A binder for this site has to solve a mixed chemical problem: it must cover nonpolar side chains while finding partners for exposed backbone groups and several glutamates. The target is a YbaK/aminoacyl-tRNA synthetase-associated domain-containing protein from a Patescibacteria bacterium, and the starting design is an arginine-rich, 90-residue minibinder that meets it with two helices.

Target sequence: MSKQHRDTILHMVRERNLPHKHDVHEPVRTSQEASDLRGVSMSSGAKAIVVRGKKSKESWLVVIPADRKVDMKTIQQVVGEKLSFHPDVENEFDCEPGSVPPFGSVLGLQTYADNNLEDTLNFNIGLRTDSLQISKTDYLSLETPILGNFSINL

Starting design: DALEELFLVVQYFLSLMRRFRRRERRLEKRLRRAPSGSGSKGGKQSRIRINAIAQQLRSLRERMRQAMQRFQRRMRRLARRMRRERRRDR

Predicted starting complex, target first:
């Protein structure tokens, strides 16, 4: 399933002939490792975080710059219930550790994307060995997330 | 090969659609059970909550539509590839 996430995302990008860069590399697990390996700033990293409703047990995807933290208060207000970070994302969504892609549309999740995302995004695509770079504009056209201010400074 | 890929793609799509459908049903249930508006602050909070659920439902349905369209395009490509492979084998 992790390979299917990668292949599906690559397919989405390539069938539209969108400019992109796909890197295959040594496994990375942290945003800092990914930034160092790719030779890009942490702020260009798109960090995909799964949150879970304490009452409903439903999940949502929150996409923010890798050098920021989730604004849990704001996400809880928009979702309409108290949330926690999902305890077992990798097993539930068939992603390698640290490789959750910013595409709720391939995970079966609603995506909330932070307005502070940079114009060029870097992220893993289901596998620790595969990174994708695309423009924010193209990401938004593919994923169509709900936009808002969902992050705070570290 | 094309047939093996077909099987994997169909299973992946069915799994994804089951997740979306389950979530859709839960959101619809929450929307039906949301309190009606009133002239109090409770009425304003209810409208905010109803609007949030409705926004999530609209966005979810858009995702389902996009996933369906991607699946259909991928199936058409696989079908064309399999037809080419059959012609070559004749």
């Amino acid at each position: 399933m992790s390979k299917q996430h990668r292949d599906t995302i690559l397919h989405m990008v390539r069938e539209r002939n969108l400019p992109h860069k796909h890197d295959v590399h040594e496994p990375v697990r942290t945003s800092q490792e990914a930034s160092d390996l790719r030779g890009v700033s942490m702020s260009s990293g798109a960090k995909a975080i799964v949150v879970r409703g304490k009452k409903s047990k439903e999940s949502w995807l929150v996409v923010i710059p890798a050098d920021r933290k989730v604004d849990m208060k704001t996400i809880q207000q928009v979702v309409g219930e108290k949330l926690s970070f999902h305890p077992d994302v990798e097993n539930e969504f068939d992603c390698e550790p640290g490789s959750v892609p910013p595409f709720g549309s391939v995970l079966g999740l609603q995506t909330y994307a932070d307005n502070n995302l940079e114009d060029t995004l870097n992220f893993n695509i289901g596998l620790r060995t595969d990174s994708l770079q695309i423009s924010k504009t193209d990401y938004l056209s593919l994923e169509t997330p709900i936009l808002g201010n969902f992050s705070i400074n570290l | 090969d094309a047939l093996e890929e077909l099987f994997l793609v169909v299973q992946y799509f069915l799994s994804l659609m089951r997740r979306f459908r389950r979530r859709e049903r839960r959101l619809e249930k929450r929307l039906r059970r949301a309190p009606s508006g009133s002239g109090s602050k409770g009425g304003k909070q209810s409208r905010i909550r109803i609007n949030a659920i409705a926004q999530q439902l609209r966005s979810l349905r858009e995702r389902m539509r996009q996933a369906m369209q991607r699946f259909q395009r991928r199936m058409r490509r696989l079908a064309r590839r399999m037809r080419r492979e059959r012609r070559r084998d004749r």

Every structure described here, and every gain, loss or tie, is a computational estimate rather than a measurement. All mutations are in the binder, and each variant is built on and compared with the template, the best design up to that point.

## Tyrosine at 23

What does R23Y do in the first helix?

Prediction: The variant ranks lower. R23 hydrogen-bonds to the backbone of target S59 and lies against target W60, whereas the tyrosine variant has no reliable pose. A rigid ring may be unable to match arginine's flexible reach.

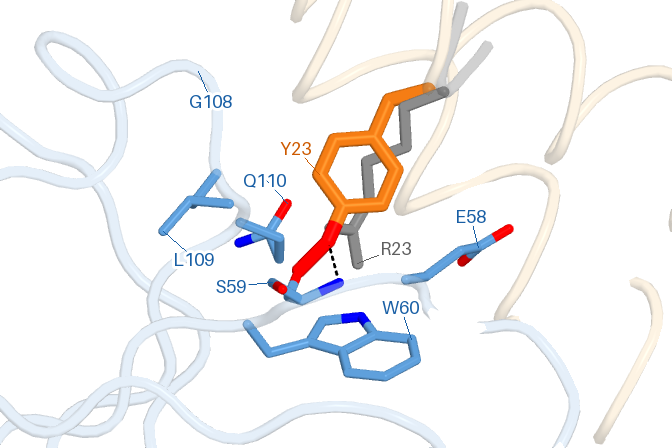
R23Y near target S59 and W60, with the old side chain gray, the new one orange and target residues blue, as in all close-ups. Only one of the repeated predictions is pictured each time, with dashes for its possible hydrogen bonds; the text goes by what most predictions agree on, which may be fewer bonds.

## Phenylalanine at 16

How does the first helix respond to L16F?

Prediction: Binding is expected to be weaker. Leucine touches target V106; phenylalanine adds target G108, and binder L27 and R30 also make new contacts. However, binder Y12 loses target T8 and its hydrogen bond to target V106, and binder F20 loses target S105. The ring probably displaces its neighbours.

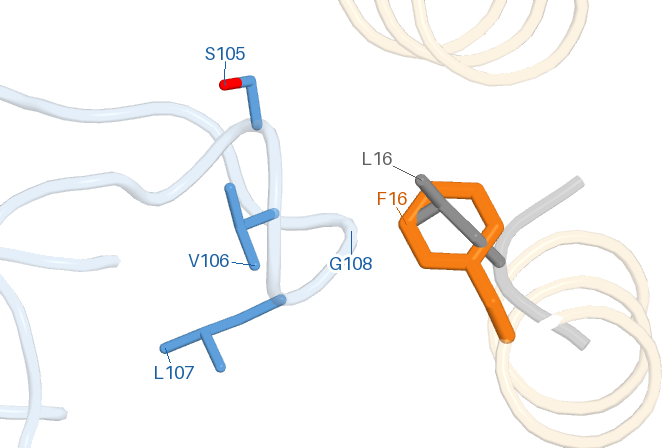
L16F beside target V106 and G108.

## Positions 12, 55 and 70

What follows from Y12N/Q55F/R70Y, spanning both helices?

Prediction: The variant ranks far worse, with no dependable pose. In the template, Y12 covers target M1, Q4, H5 and T8 and hydrogen-bonds to H5 and the V106 backbone; Q55 meets target I146, and R70 target M12. Losing the broad ring at 12 is a plausible cause, though untested alone.

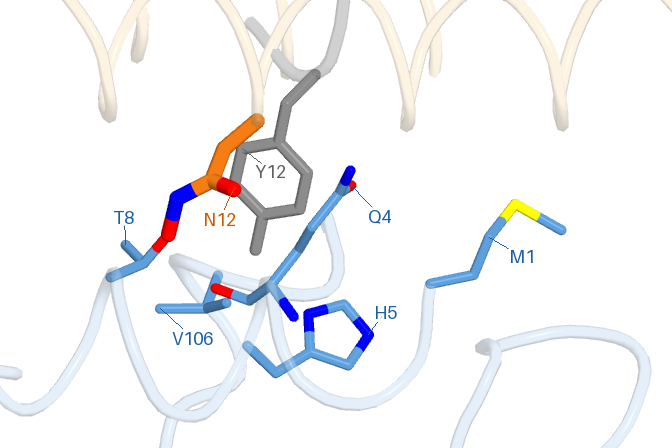
Y12N with target M1, Q4, H5, T8 and V106.

## Positions 20, 66 and 70

How do the smaller side chains of F20L/Q66S/R70Q fare?

Prediction: The modelled interface deteriorates. L20 keeps target G108 but loses the contact F20 makes with target S105. Position 66 gives up only glancing contacts, and Q70 still reaches target M12. Reduced coverage at 20 may explain the decline, but the mutations are not separated.

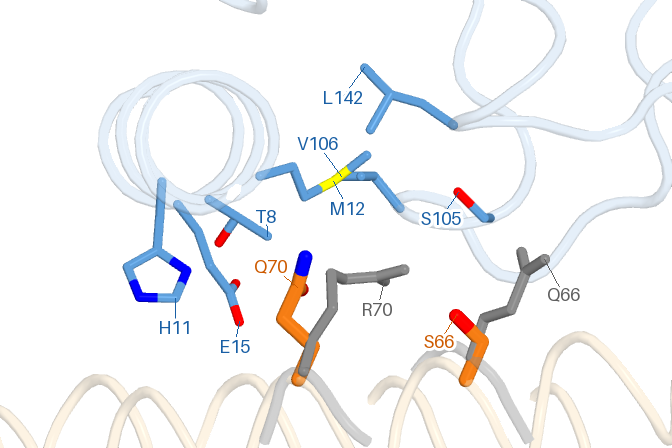
R70Q and Q66S near target M12 and L142.

## Positions 16, 19 and 23

What happens with L16F/R19K/R23K, all in the first helix?

Prediction: This variant is much less likely to bind, by the model, and its placement is uncertain. R19 normally hydrogen-bonds to the backbone of target E92 and L107, and R23 to that of target S59. Lysine keeps the charge but lacks arginine's broad donor group, which may compound the penalty of L16F.

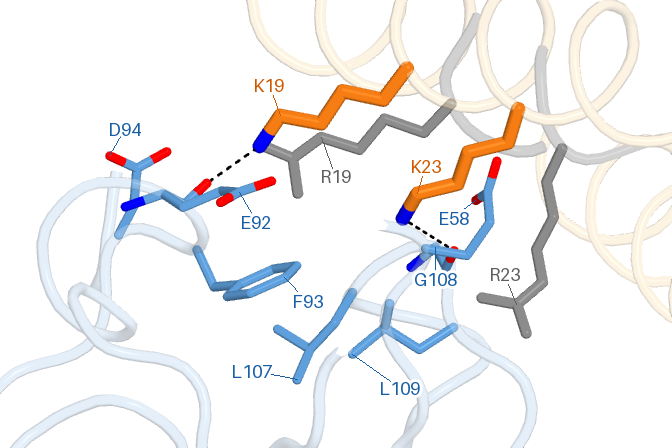
R23K and R19K near target E58, E92 and L107.

## Positions 19, 70 and 77

What is the effect of replacing three arginines in R19Y/R70D/R77N?

Prediction: It ranks far lower, and no trustworthy pose emerges. At stake are the backbone bonds from R19, the contact of R70 with target M12, and the bonds from R77 to target H11 and E15. Aspartate might also repel E15, but no single cause is established.

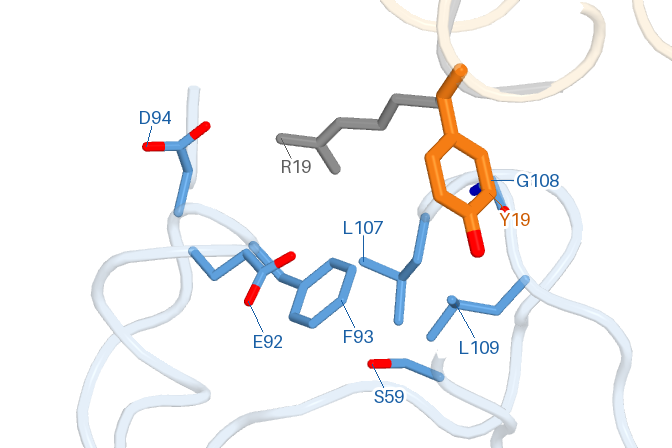
R19Y near target E92 and L107, with the variant laid onto the earlier design's pose.

## Tyrosine at 16

How does L16Y compare with the template?

Prediction: Modelled binding is much weaker. Leucine's fit against target V106 gives way to an unresolved pose. Together with L16F, this suggests too little room for a ring, with perhaps an added cost for burying a hydroxyl.

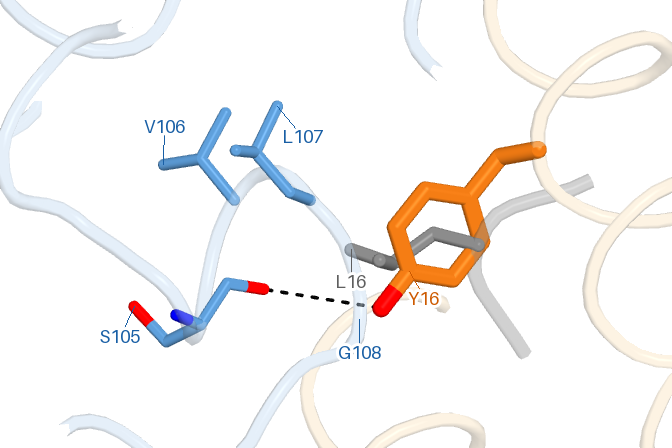
L16Y beside target S105, V106 and L107.

## Asparagine at 52

What does A52N do in the second helix?

Prediction: The modelled interface improves, and this variant becomes the template. Alanine only grazes target V78. Asparagine rests against it and hydrogen-bonds to the backbone of target Q77 and V78, so a short amide seems to satisfy groups that a methyl cannot.

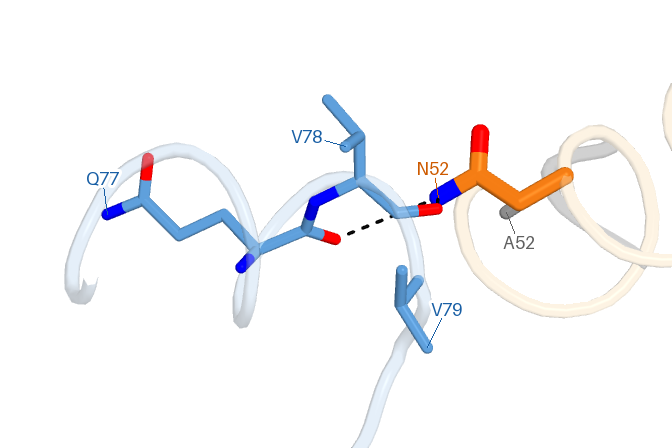
A52N with target Q77, V78 and V79.

## Positions 20, 26 and 55

How does the new template take F20L/R26K/Q55F?

Prediction: The variant ranks much worse and cannot be placed with confidence. The mutations alter F20 over target S105 and G108, R26 in its salt bridge with target E58, and Q55 against target I146. F20L and Q55F each appear in an earlier losing combination, so either could contribute.

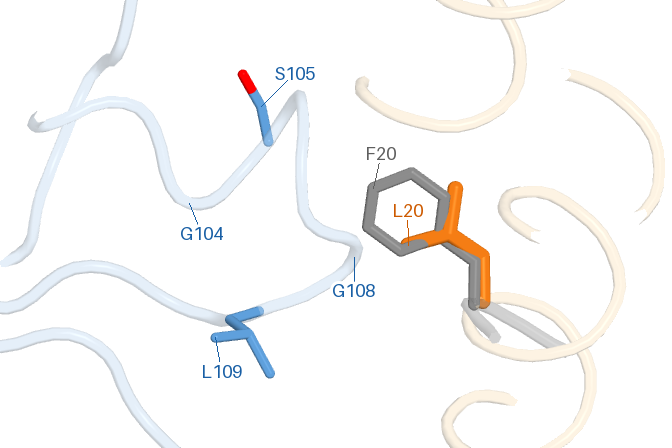
F20L near target S105 and G108.

## Leucine at 70

What comes of R70L in the second helix?

Prediction: The ranking is essentially unchanged, so the template stays. Leucine keeps arginine's contact with target M12 and adds target H11, while binder R63 gains a hydrogen bond to target T144. The hydrocarbon part of the side chain appears sufficient here.

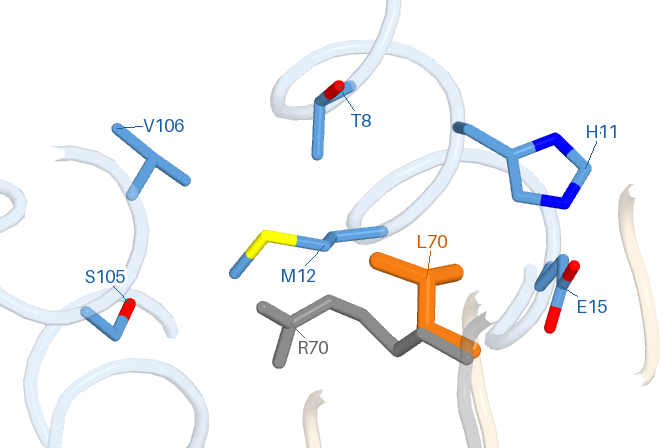
R70L against target H11 and M12.

## Positions 66, 73 and 74

What does Q66R/R73Y/R74K do further along that helix?

Prediction: Binding is computed to be weaker. R66 brings positive charge close to target R16, and Y73 trades a salt bridge with target E15 for contact with target H11. K74 keeps the hydrogen bond to target T8 but loses H11. Poorer charge pairing may outweigh small gains elsewhere.

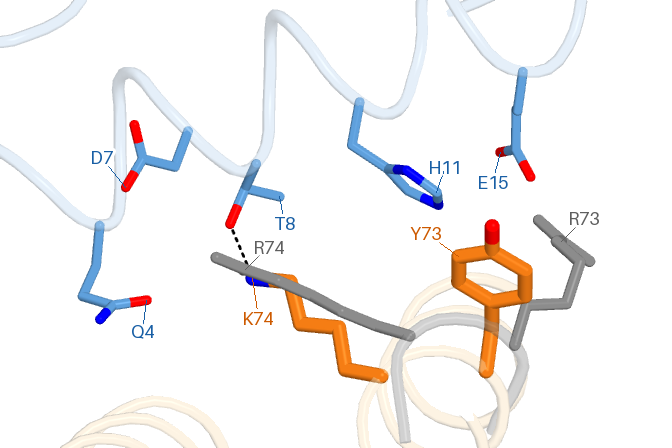
R74K and R73Y near target T8, H11 and E15.

## Positions 19, 55 and 56

Where does R19K/Q55K/Q56Y rank?

Prediction: It ranks lower. K19 merely brushes the target where R19 bonds to the target E92 backbone and touches F93. K55 loses target I146, and Y56 loses glutamine's hydrogen bond and packing with target W60. Any of these losses could matter.

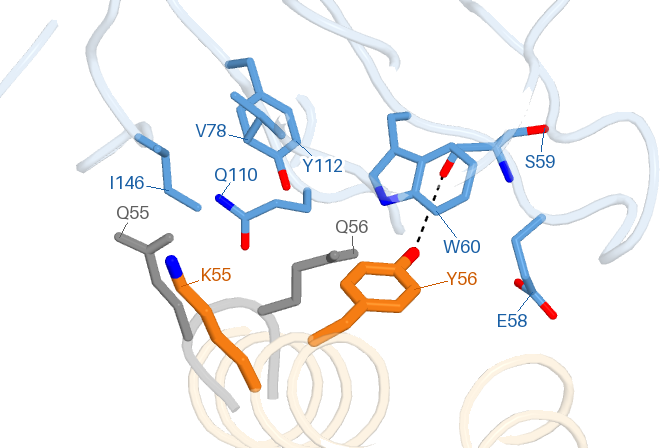
Q56Y and Q55K near target W60 and I146.

## Glutamate at 56

What changes with Q56E, which swaps an amide for a carboxylate?

Prediction: Modelled binding is stronger, and Q56E joins the template. Glutamate keeps the hydrogen bond to target W60, adds one to target Y112, and packs with target Q110 instead of W60. Both carboxylate oxygens accept hydrogen bonds, which probably suits the tryptophan NH and tyrosine hydroxyl.

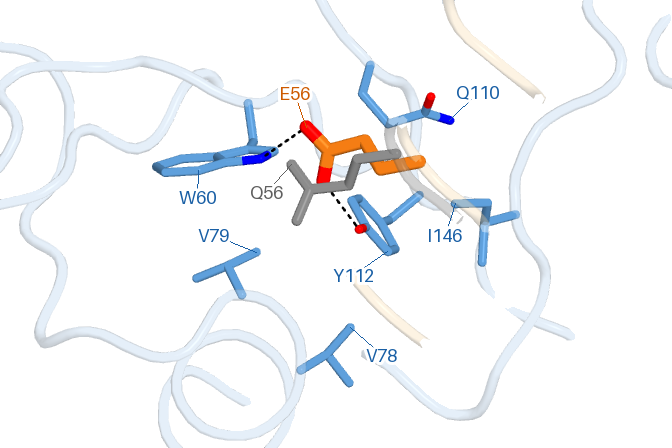
Q56E among target W60, Q110 and Y112.

## Valine at 15

Does S15V in the first helix matter?

Prediction: The variant ranks about level and is not kept. Serine has no lasting target contact and valine only skims target M1, while binder R73 loses its packing with target E15. Position 15 seems peripheral.

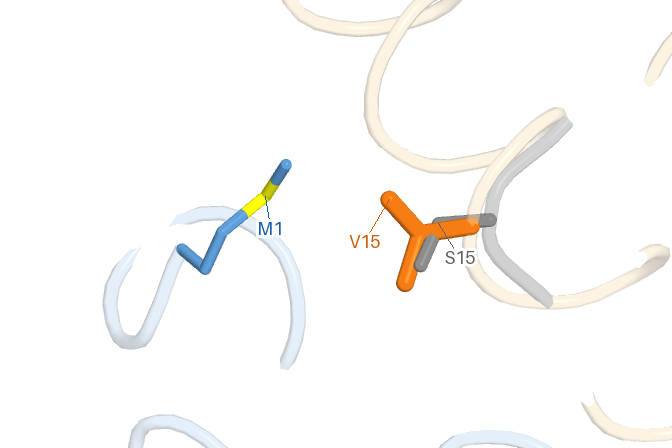
S15V near target M1.

## Positions 9, 18 and 63

What is the result of V9N/R18G/R63Q?

Prediction: The design is more likely to bind, by the model, and all three mutations enter the template. Neither N9 nor G18 holds the target steadily. Q63 gives up arginine's contacts with target Q110 and E143, including a salt bridge, but keeps target S105 and bonds to the target L109 backbone. Elsewhere, binder E56 and R70 gain packing while binder Y12, R73 and R74 lose contacts. These exchanges do not clearly explain the gain or single out a mutation.

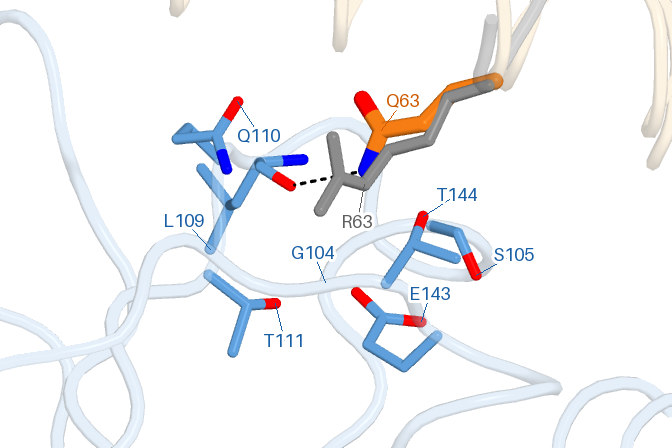
R63Q near target S105, L109, Q110 and E143.

## Positions 12, 44 and 74

How does Y12F/K44D/R74F perform?

Prediction: It roughly ties with the template, which is retained. F12 still covers target M1, Q4 and H5 but loses the hydrogen bonds to target H5 and V106. Positions 44 and 74 have little or no contact before or after. The ring at 12 may therefore matter more than its hydroxyl.

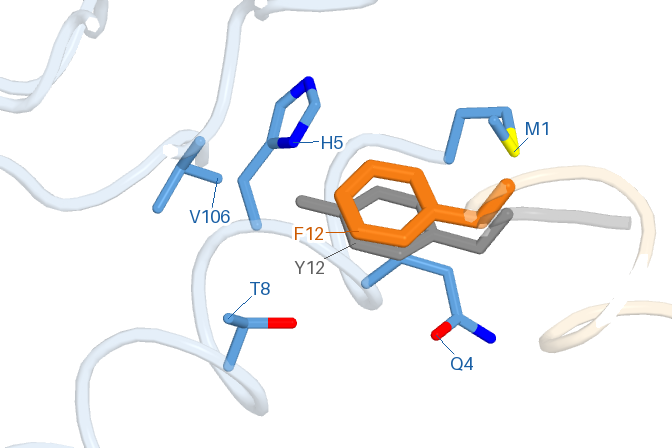
Y12F with target M1, Q4, H5 and V106.

## Valine at 26

What does R26V do in the first helix?

Prediction: Expected binding is about the same, and the mutation is not adopted. In this template R26 touches target E58 without a salt bridge, and valine preserves that contact, so the charge appears dispensable.

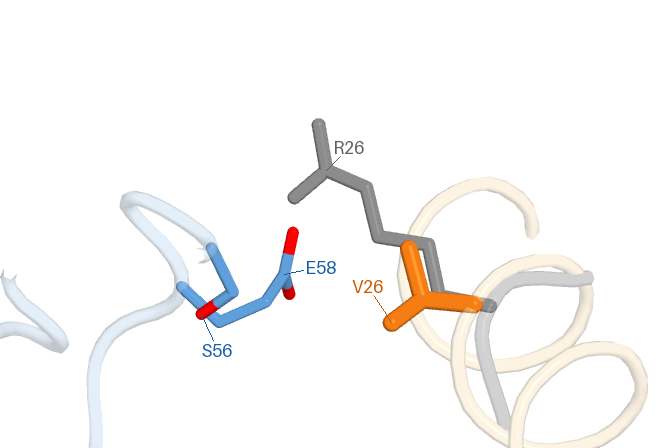
R26V beside target S56 and E58.

## Asparagine at 26

And what about R26N at the same position?

Prediction: The ranking holds steady, as does the template. Asparagine keeps the contact with target E58 and adds a hydrogen bond to it, which may only replace bonds to water.

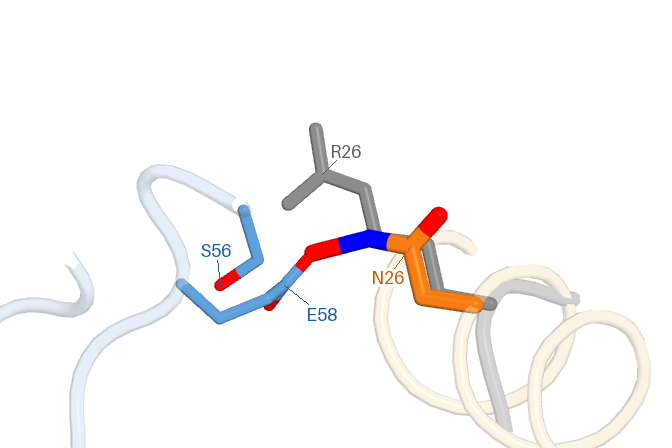
R26N beside target S56 and E58.

## What this target wants

The best design carries V9N/R18G/A52N/Q56E/R63Q. It ranks far higher than the start, and its predicted interface is confident.

Final design: DALEELFLNVQYFLSLMGRFRRRERRLEKRLRRAPSGSGSKGGKQSRIRINNIAQELRSLREQMRQAMQRFQRRMRRLARRMRRERRRDR

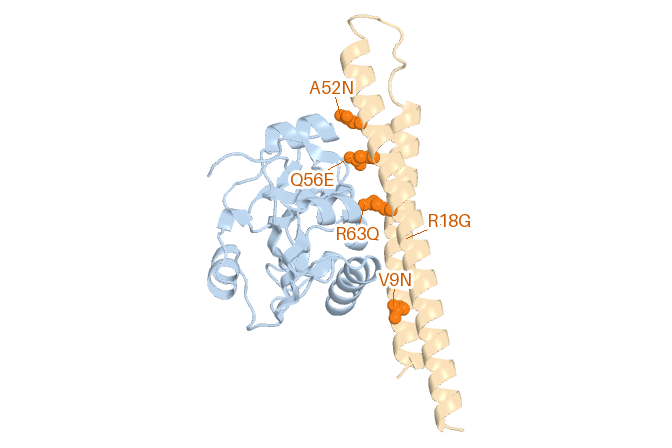
The final complex, with the target pale blue, the binder pale orange and side chains that differ from the start as orange spheres.

On the binder's first helix, the predictions favor an aromatic ring at 12 over target M1, Q4 and H5, and leucine at 16 against target V106 and L107. They favor arginine at 23 along target G108 to Q110. Keeping R19 by target E92 and F20 over target S105 and G108 also looks prudent, though that evidence comes only from combined mutations.

On the second helix, they favor well-matched polar groups: asparagine at 52 for the target V78 backbone and glutamate at 56 for target W60 and Y112, each supported by a single mutation. Binder Q55 against target I146, binder S59 bonded to target Q110, and Q63 bonded to the target L109 backbone complete this patch, although none is tested alone.

Binder positions 15, 26 and 70 tolerate the single mutations tried, and extra contacts there bring no predicted gain. The model disfavors aromatic rings at 16 and tyrosine at 23. Less certainly, it argues against asparagine at 12, phenylalanine at 55 and positive charge at 66 near target R16.